The target is MurR, a helix-turn-helix transcriptional regulator from Lysinibacillus; the sequence used may cover just one domain. The site is largely helical and combines the N-terminal part of the chain with a stretch near the C-terminus.

Target sequence: MNLLDRMRDQFHSFTEKEQVIASYIIQRTSIQNENITVLAKELNTSPATITRFCKKVGCKSFIEMKMELERGAAIHKSLNNQRT

Starting antibody Fv: VH: EVQLQQSGPELVQPGASVKISCKTSGYTFTRLIIHWVKQSHGKSLEWIGGIDPGSGKASYKQSFKDKATLTVDKSSSTAYMELNSLTSEDSAVYYCATSNHEYWGQGTLVTVSA VL: DILLTQSPAILSVSPGERVSFSCRASQSVHFFLHWFQQRINGSPRLLIEYATLSASGIPSRFSGSGSGTDFTLTINSVESEDIADYYCQQLLNKPYTFGSGTKLEIK

Residues are numbered sequentially along each chain, not by an antibody scheme. All structures and outcomes here are computed predictions, and no binding was measured.

The first step is light-chain F32→G, in CDR-L1, where the phenylalanine packs against target R8, F11 and I26. The variant scores far below the starting design. It has no reliable pose, probably because glycine leaves the space between those three residues empty.

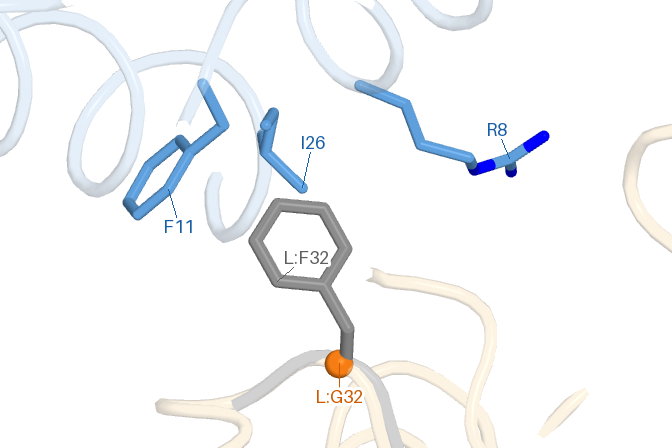
Light-chain F32→G overlaid on the earlier pose near target R8, F11 and I26, with the old side chain gray, the new one orange and target residues blue. In every panel, a dashed line is a polar contact in that particular model; only those that persist from model to model count as bonds in the text.

Light-chain F32→I puts a branched aliphatic group against the same three residues. Predicted binding is again far worse than at the start. The pose is uncertain, which suggests that hydrophobicity alone cannot replace the flat ring.

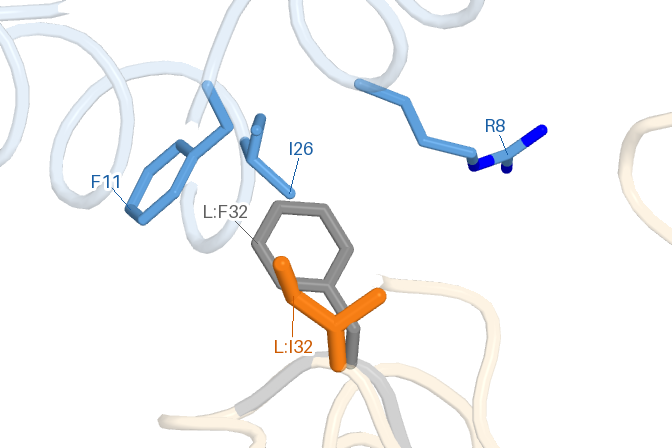
Light-chain F32→I overlaid on the earlier pose, with target R8, F11 and I26.

Heavy-chain E102→R reverses the charge of a CDR-H3 residue that hydrogen-bonds to target H76. It scores below the starting design. Arginine keeps a hydrogen bond to H76 and also packs against it, so the contacts do not account for the decline.

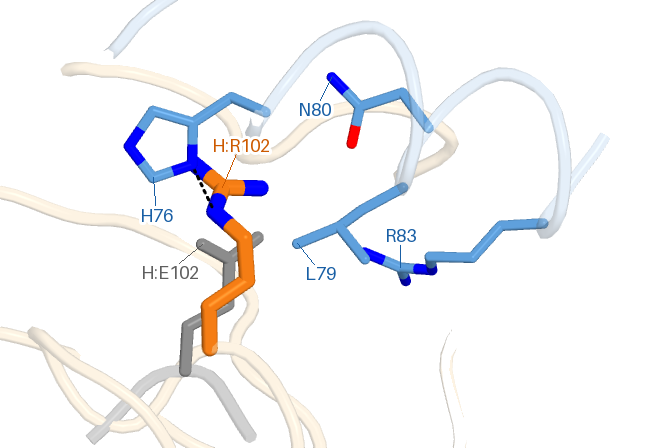
Heavy-chain E102→R with target H76, L79, N80 and R83.

In CDR-L3, light-chain L91→D replaces a leucine whose backbone hydrogen-bonds to target R8. This design is predicted to bind better and becomes the running best. Aspartate packs against R8 and forms a salt bridge with it, likely giving the arginine a charge partner that leucine cannot supply.

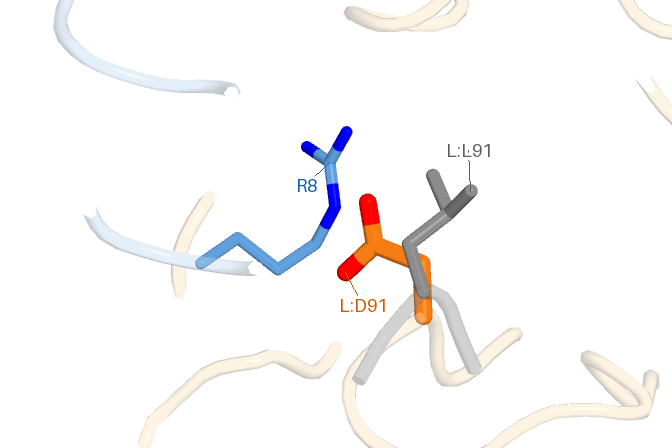
Light-chain L91→D with target R8.

Heavy-chain T30→F enlarges a CDR-H1 residue that now only grazes target M1. The result is about level with the running best, and the edit is not kept. The ring makes equally little contact, so its bulk apparently goes unused.

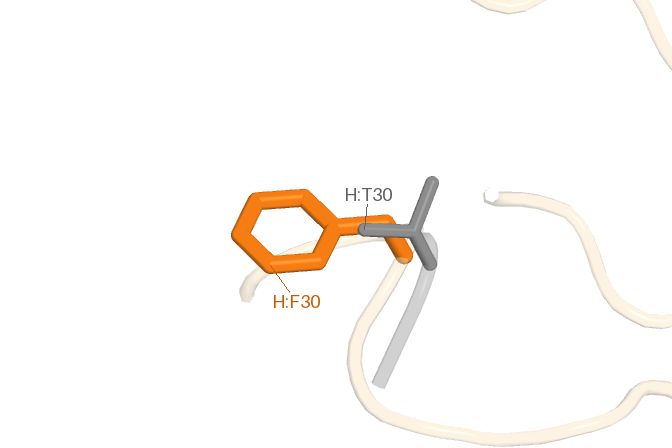
Heavy-chain T30→F, with no target residue close enough to be drawn.

Next door, heavy-chain R31→Y replaces an arginine that packs on target I75 but lies near the like-charged target R71. The variant scores above the running best and takes its place. Tyrosine packs against target N2, R71, G72 and I75, hydrogen-bonds to the backbone of E68 and G72, and uses its own backbone to bond with N2. Relief of charge repulsion and a closer fit probably both contribute.

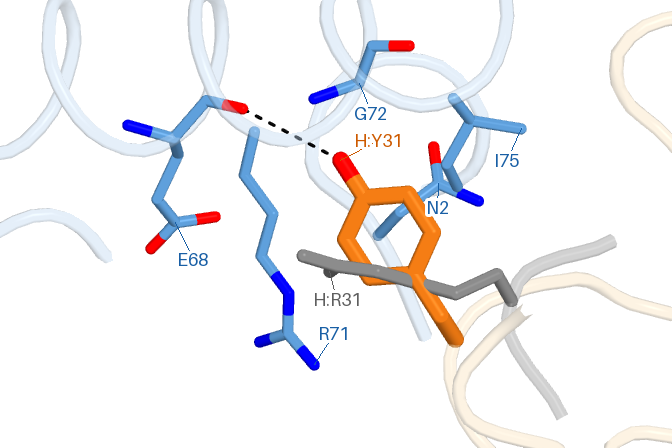
Heavy-chain R31→Y with target N2, E68, R71, G72 and I75.

Heavy-chain S99→K, in CDR-H3, alters a serine that hydrogen-bonds to target D5. The model predicts far worse binding. Lysine hardly reaches D5 or R8, heavy-chain Y31 loses its bonds to target E68 and G72, and heavy-chain I33 leaves D5. Although its charge complements D5, lysine may be too long for this spot.

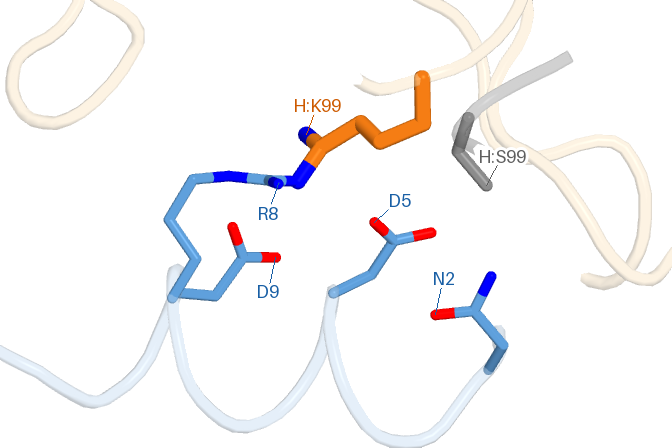
Heavy-chain S99→K with target N2, D5, R8 and D9.

Light-chain S56→P changes a CDR-L2 residue in marginal contact with target H76 and N80. The prediction is essentially unchanged, and the running best stands. Proline packs on H76, evidently too small an addition to matter alone.

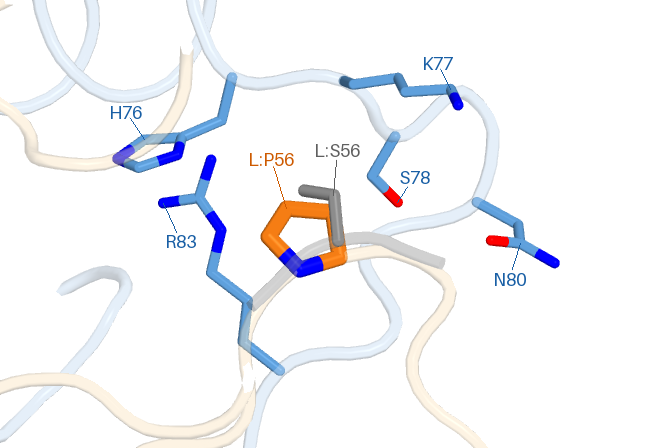
Light-chain S56→P with target H76, K77, S78, N80 and R83.

The next step combines heavy-chain Y31→R with light-chain H30→Y/D91→L/L92→Y. Beforehand, Y31 lies against target N2, R71, G72 and I75, H30 against F11, D91 against R8, and L92 against F11 and H12. The combination scores far below the running best. Both new tyrosines retain their predecessors' partners, but R31 keeps only a backbone bond to target N2, and L91 scarcely contacts R8. Reversing two earlier gains is a plausible cause, though the four effects cannot be separated.

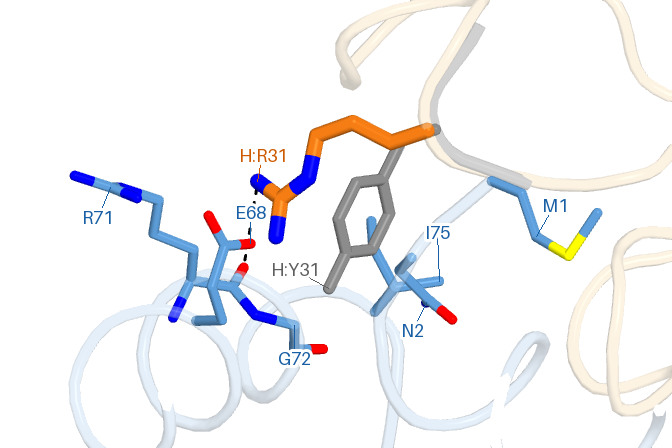
Heavy-chain Y31→R with target M1, N2, E68, R71, G72 and I75.

Light-chain F32→L returns to the ring that sits among target R8, F11 and I26. The variant is predicted to bind far worse. As with glycine and isoleucine, no dependable pose emerges, pointing to a need for the ring's size and shape.

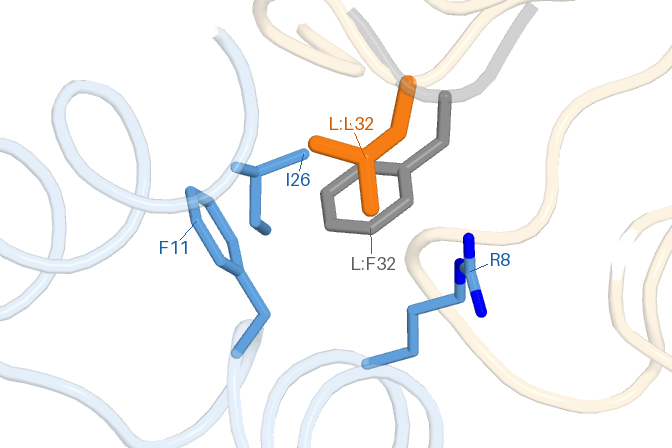
Light-chain F32→L with target R8, F11 and I26.

Heavy-chain N100→R lengthens a CDR-H3 residue that packs on target H76. It scores below the running best. Arginine packs on target L4 and H76 and hydrogen-bonds to H76, while light-chain Y96 gains a bond to target R8. However, heavy-chain Y103 loses its bond to the target I75 backbone, so the added contacts may come at the cost of disturbing the loop.

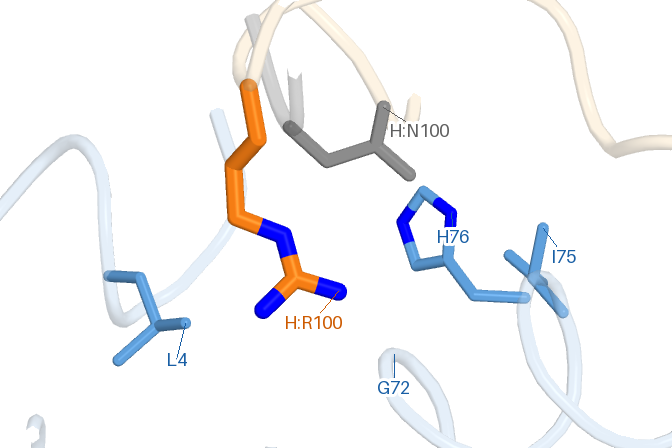
Heavy-chain N100→R with target L4, G72, I75 and H76.

In CDR-L2, light-chain Y50→L replaces a tyrosine that packs on target I26 and bonds through its backbone to Q27. Predicted binding is worse. Leucine still meets I26, but the Q27 bond disappears and heavy-chain N100 leaves target H76, suggesting that the ring helps position the binder.

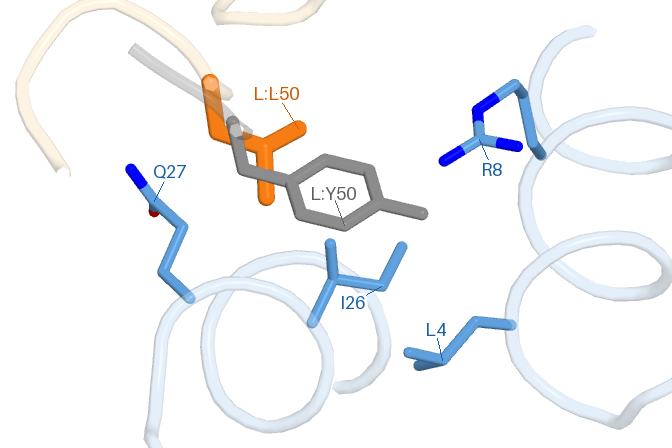
Light-chain Y50→L with target L4, R8, I26 and Q27.

Heavy-chain N100→K revisits the asparagine lying against target H76. This variant also scores below the running best. Lysine finds no lasting contact, heavy-chain E102 stops packing on H76, and the bond from heavy-chain Y103 to target I75 is again lost. Both substitutions suggest that a long, positive side chain fits poorly here.

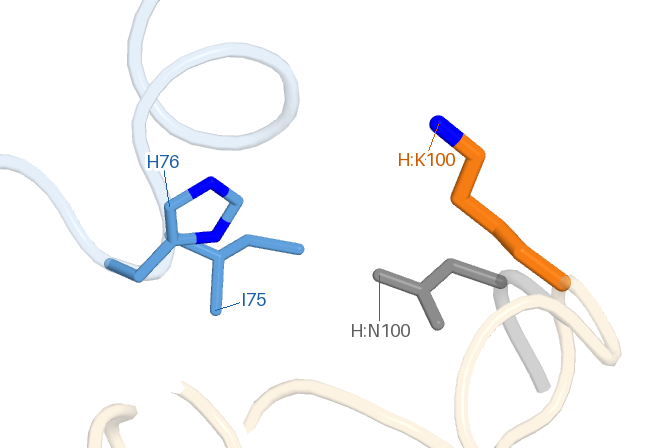
Heavy-chain N100→K with target I75 and H76.

Another step joins heavy-chain Y103→M to light-chain H30→Y/S56→P/Y96→Q. Y103, in CDR-H3, packs on target I75 and bonds to its backbone, and H30, in CDR-L1, packs on F11. S56 brushes H76 and N80, while Y96, in CDR-L3, brushes R8 and D9. The design is predicted to bind better, and all four edits carry forward. M103 packs on target L79, Y30 stays on F11, P56 meets H76, L79 and N80, and Q96 has no stable partner. Heavy-chain framework residues also engage, E1 with target Q82 and V2 with L79 and Q82, while heavy-chain N100 and E102 stop packing on H76. Wider coverage of the target's C-terminal helix may explain the gain, but no single edit can be credited, and proline alone made no clear difference.

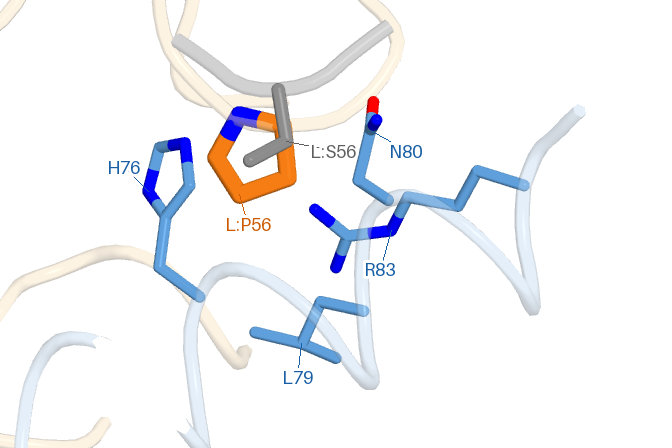
Light-chain S56→P with target H76, L79, N80 and R83.

Heavy-chain S99→D places an acid where serine hydrogen-bonds to target D5. The design falls far below the new running best. Aspartate forms a salt bridge with target R8 but sits close to the like-charged D5, and binder contacts with target Q27, I75 and R83 are lost. Since lysine also fares badly, the position seems to suit a small, uncharged hydrogen-bonding group.

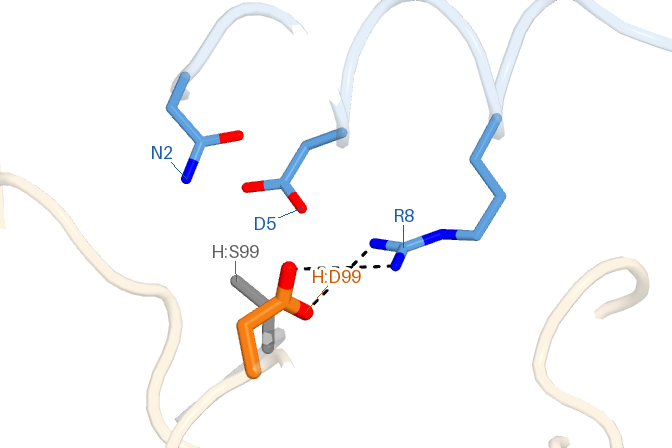
Heavy-chain S99→D with target N2, D5 and R8.

Heavy-chain Y27→Q removes a CDR-H1 ring that packs on target I75. The edit is predicted to worsen binding. Glutamine makes no persistent contact, and although heavy-chain T28 picks up I75, heavy-chain E102 loses its bond to target R83 and light-chain P56 leaves L79. The ring is probably the better partner for the nonpolar I75.

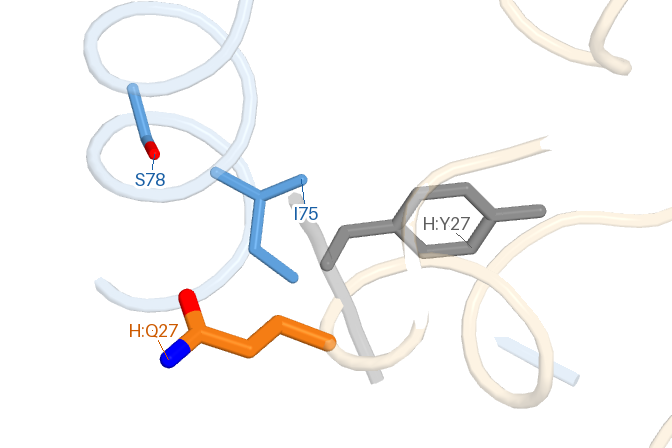
Heavy-chain Y27→Q with target I75 and S78.

Light-chain L92→R changes the CDR-L3 leucine that rests on target F11 and H12. It scores far below the running best. Arginine only skims target R8 and H12, and hydrogen bonds from light-chain Y50 to target Q27 and light-chain N93 to H12 vanish. Lost nonpolar packing and a positive charge near R8 are the likely reasons.

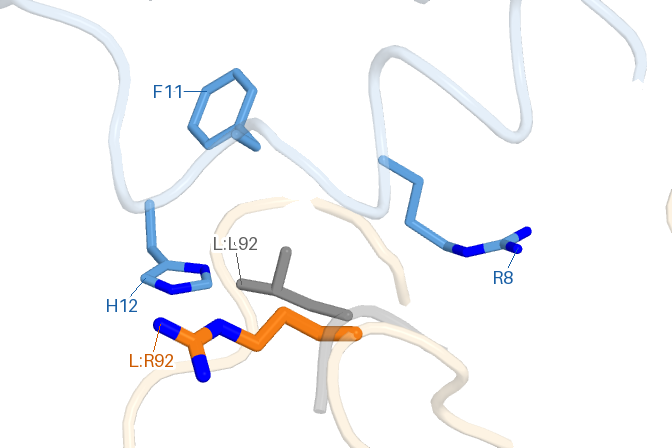
Light-chain L92→R with target R8, F11 and H12.

The best design overall carries heavy-chain R31→Y/Y103→M and light-chain H30→Y/S56→P/L91→D/Y96→Q. It is predicted to bind far better than the starting antibody, with a confidently modelled interface.

Final design: VH: EVQLQQSGPELVQPGASVKISCKTSGYTFTYLIIHWVKQSHGKSLEWIGGIDPGSGKASYKQSFKDKATLTVDKSSSTAYMELNSLTSEDSAVYYCATSNHEMWGQGTLVTVSA VL: DILLTQSPAILSVSPGERVSFSCRASQSVYFFLHWFQQRINGSPRLLIEYATLSAPGIPSRFSGSGSGTDFTLTINSVESEDIADYYCQQDLNKPQTFGSGTKLEIK

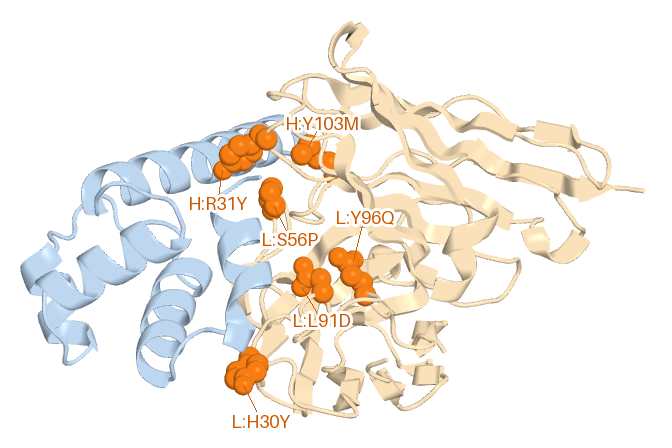
The final complex, with the target pale blue, the binder pale orange and side chains that differ from the start shown as orange spheres.

On the target's N-terminal side, the predictions favor phenylalanine at light-chain 32 against R8, F11 and I26, an acid at light-chain 91 to pair with R8, tyrosine at light-chain 50 on I26, and nonpolar packing from light-chain 92 on F11 and H12. Target D5 is best served by a small, neutral hydrogen-bond partner at heavy-chain 99. On the C-terminal side, they favor tyrosines at heavy-chain 31 and 27 around target R71, G72 and I75, and glutamate at heavy-chain 102 by H76. Nonpolar cover of target L79 from heavy-chain 103 and light-chain 56 is supported only as part of a combination. The predictions argue against replacing the rings at light-chain 32 and 50 or heavy-chain 27, against either charge at heavy-chain 99, and against the positive side chains tried at heavy-chain 31, 100 and 102 and light-chain 92.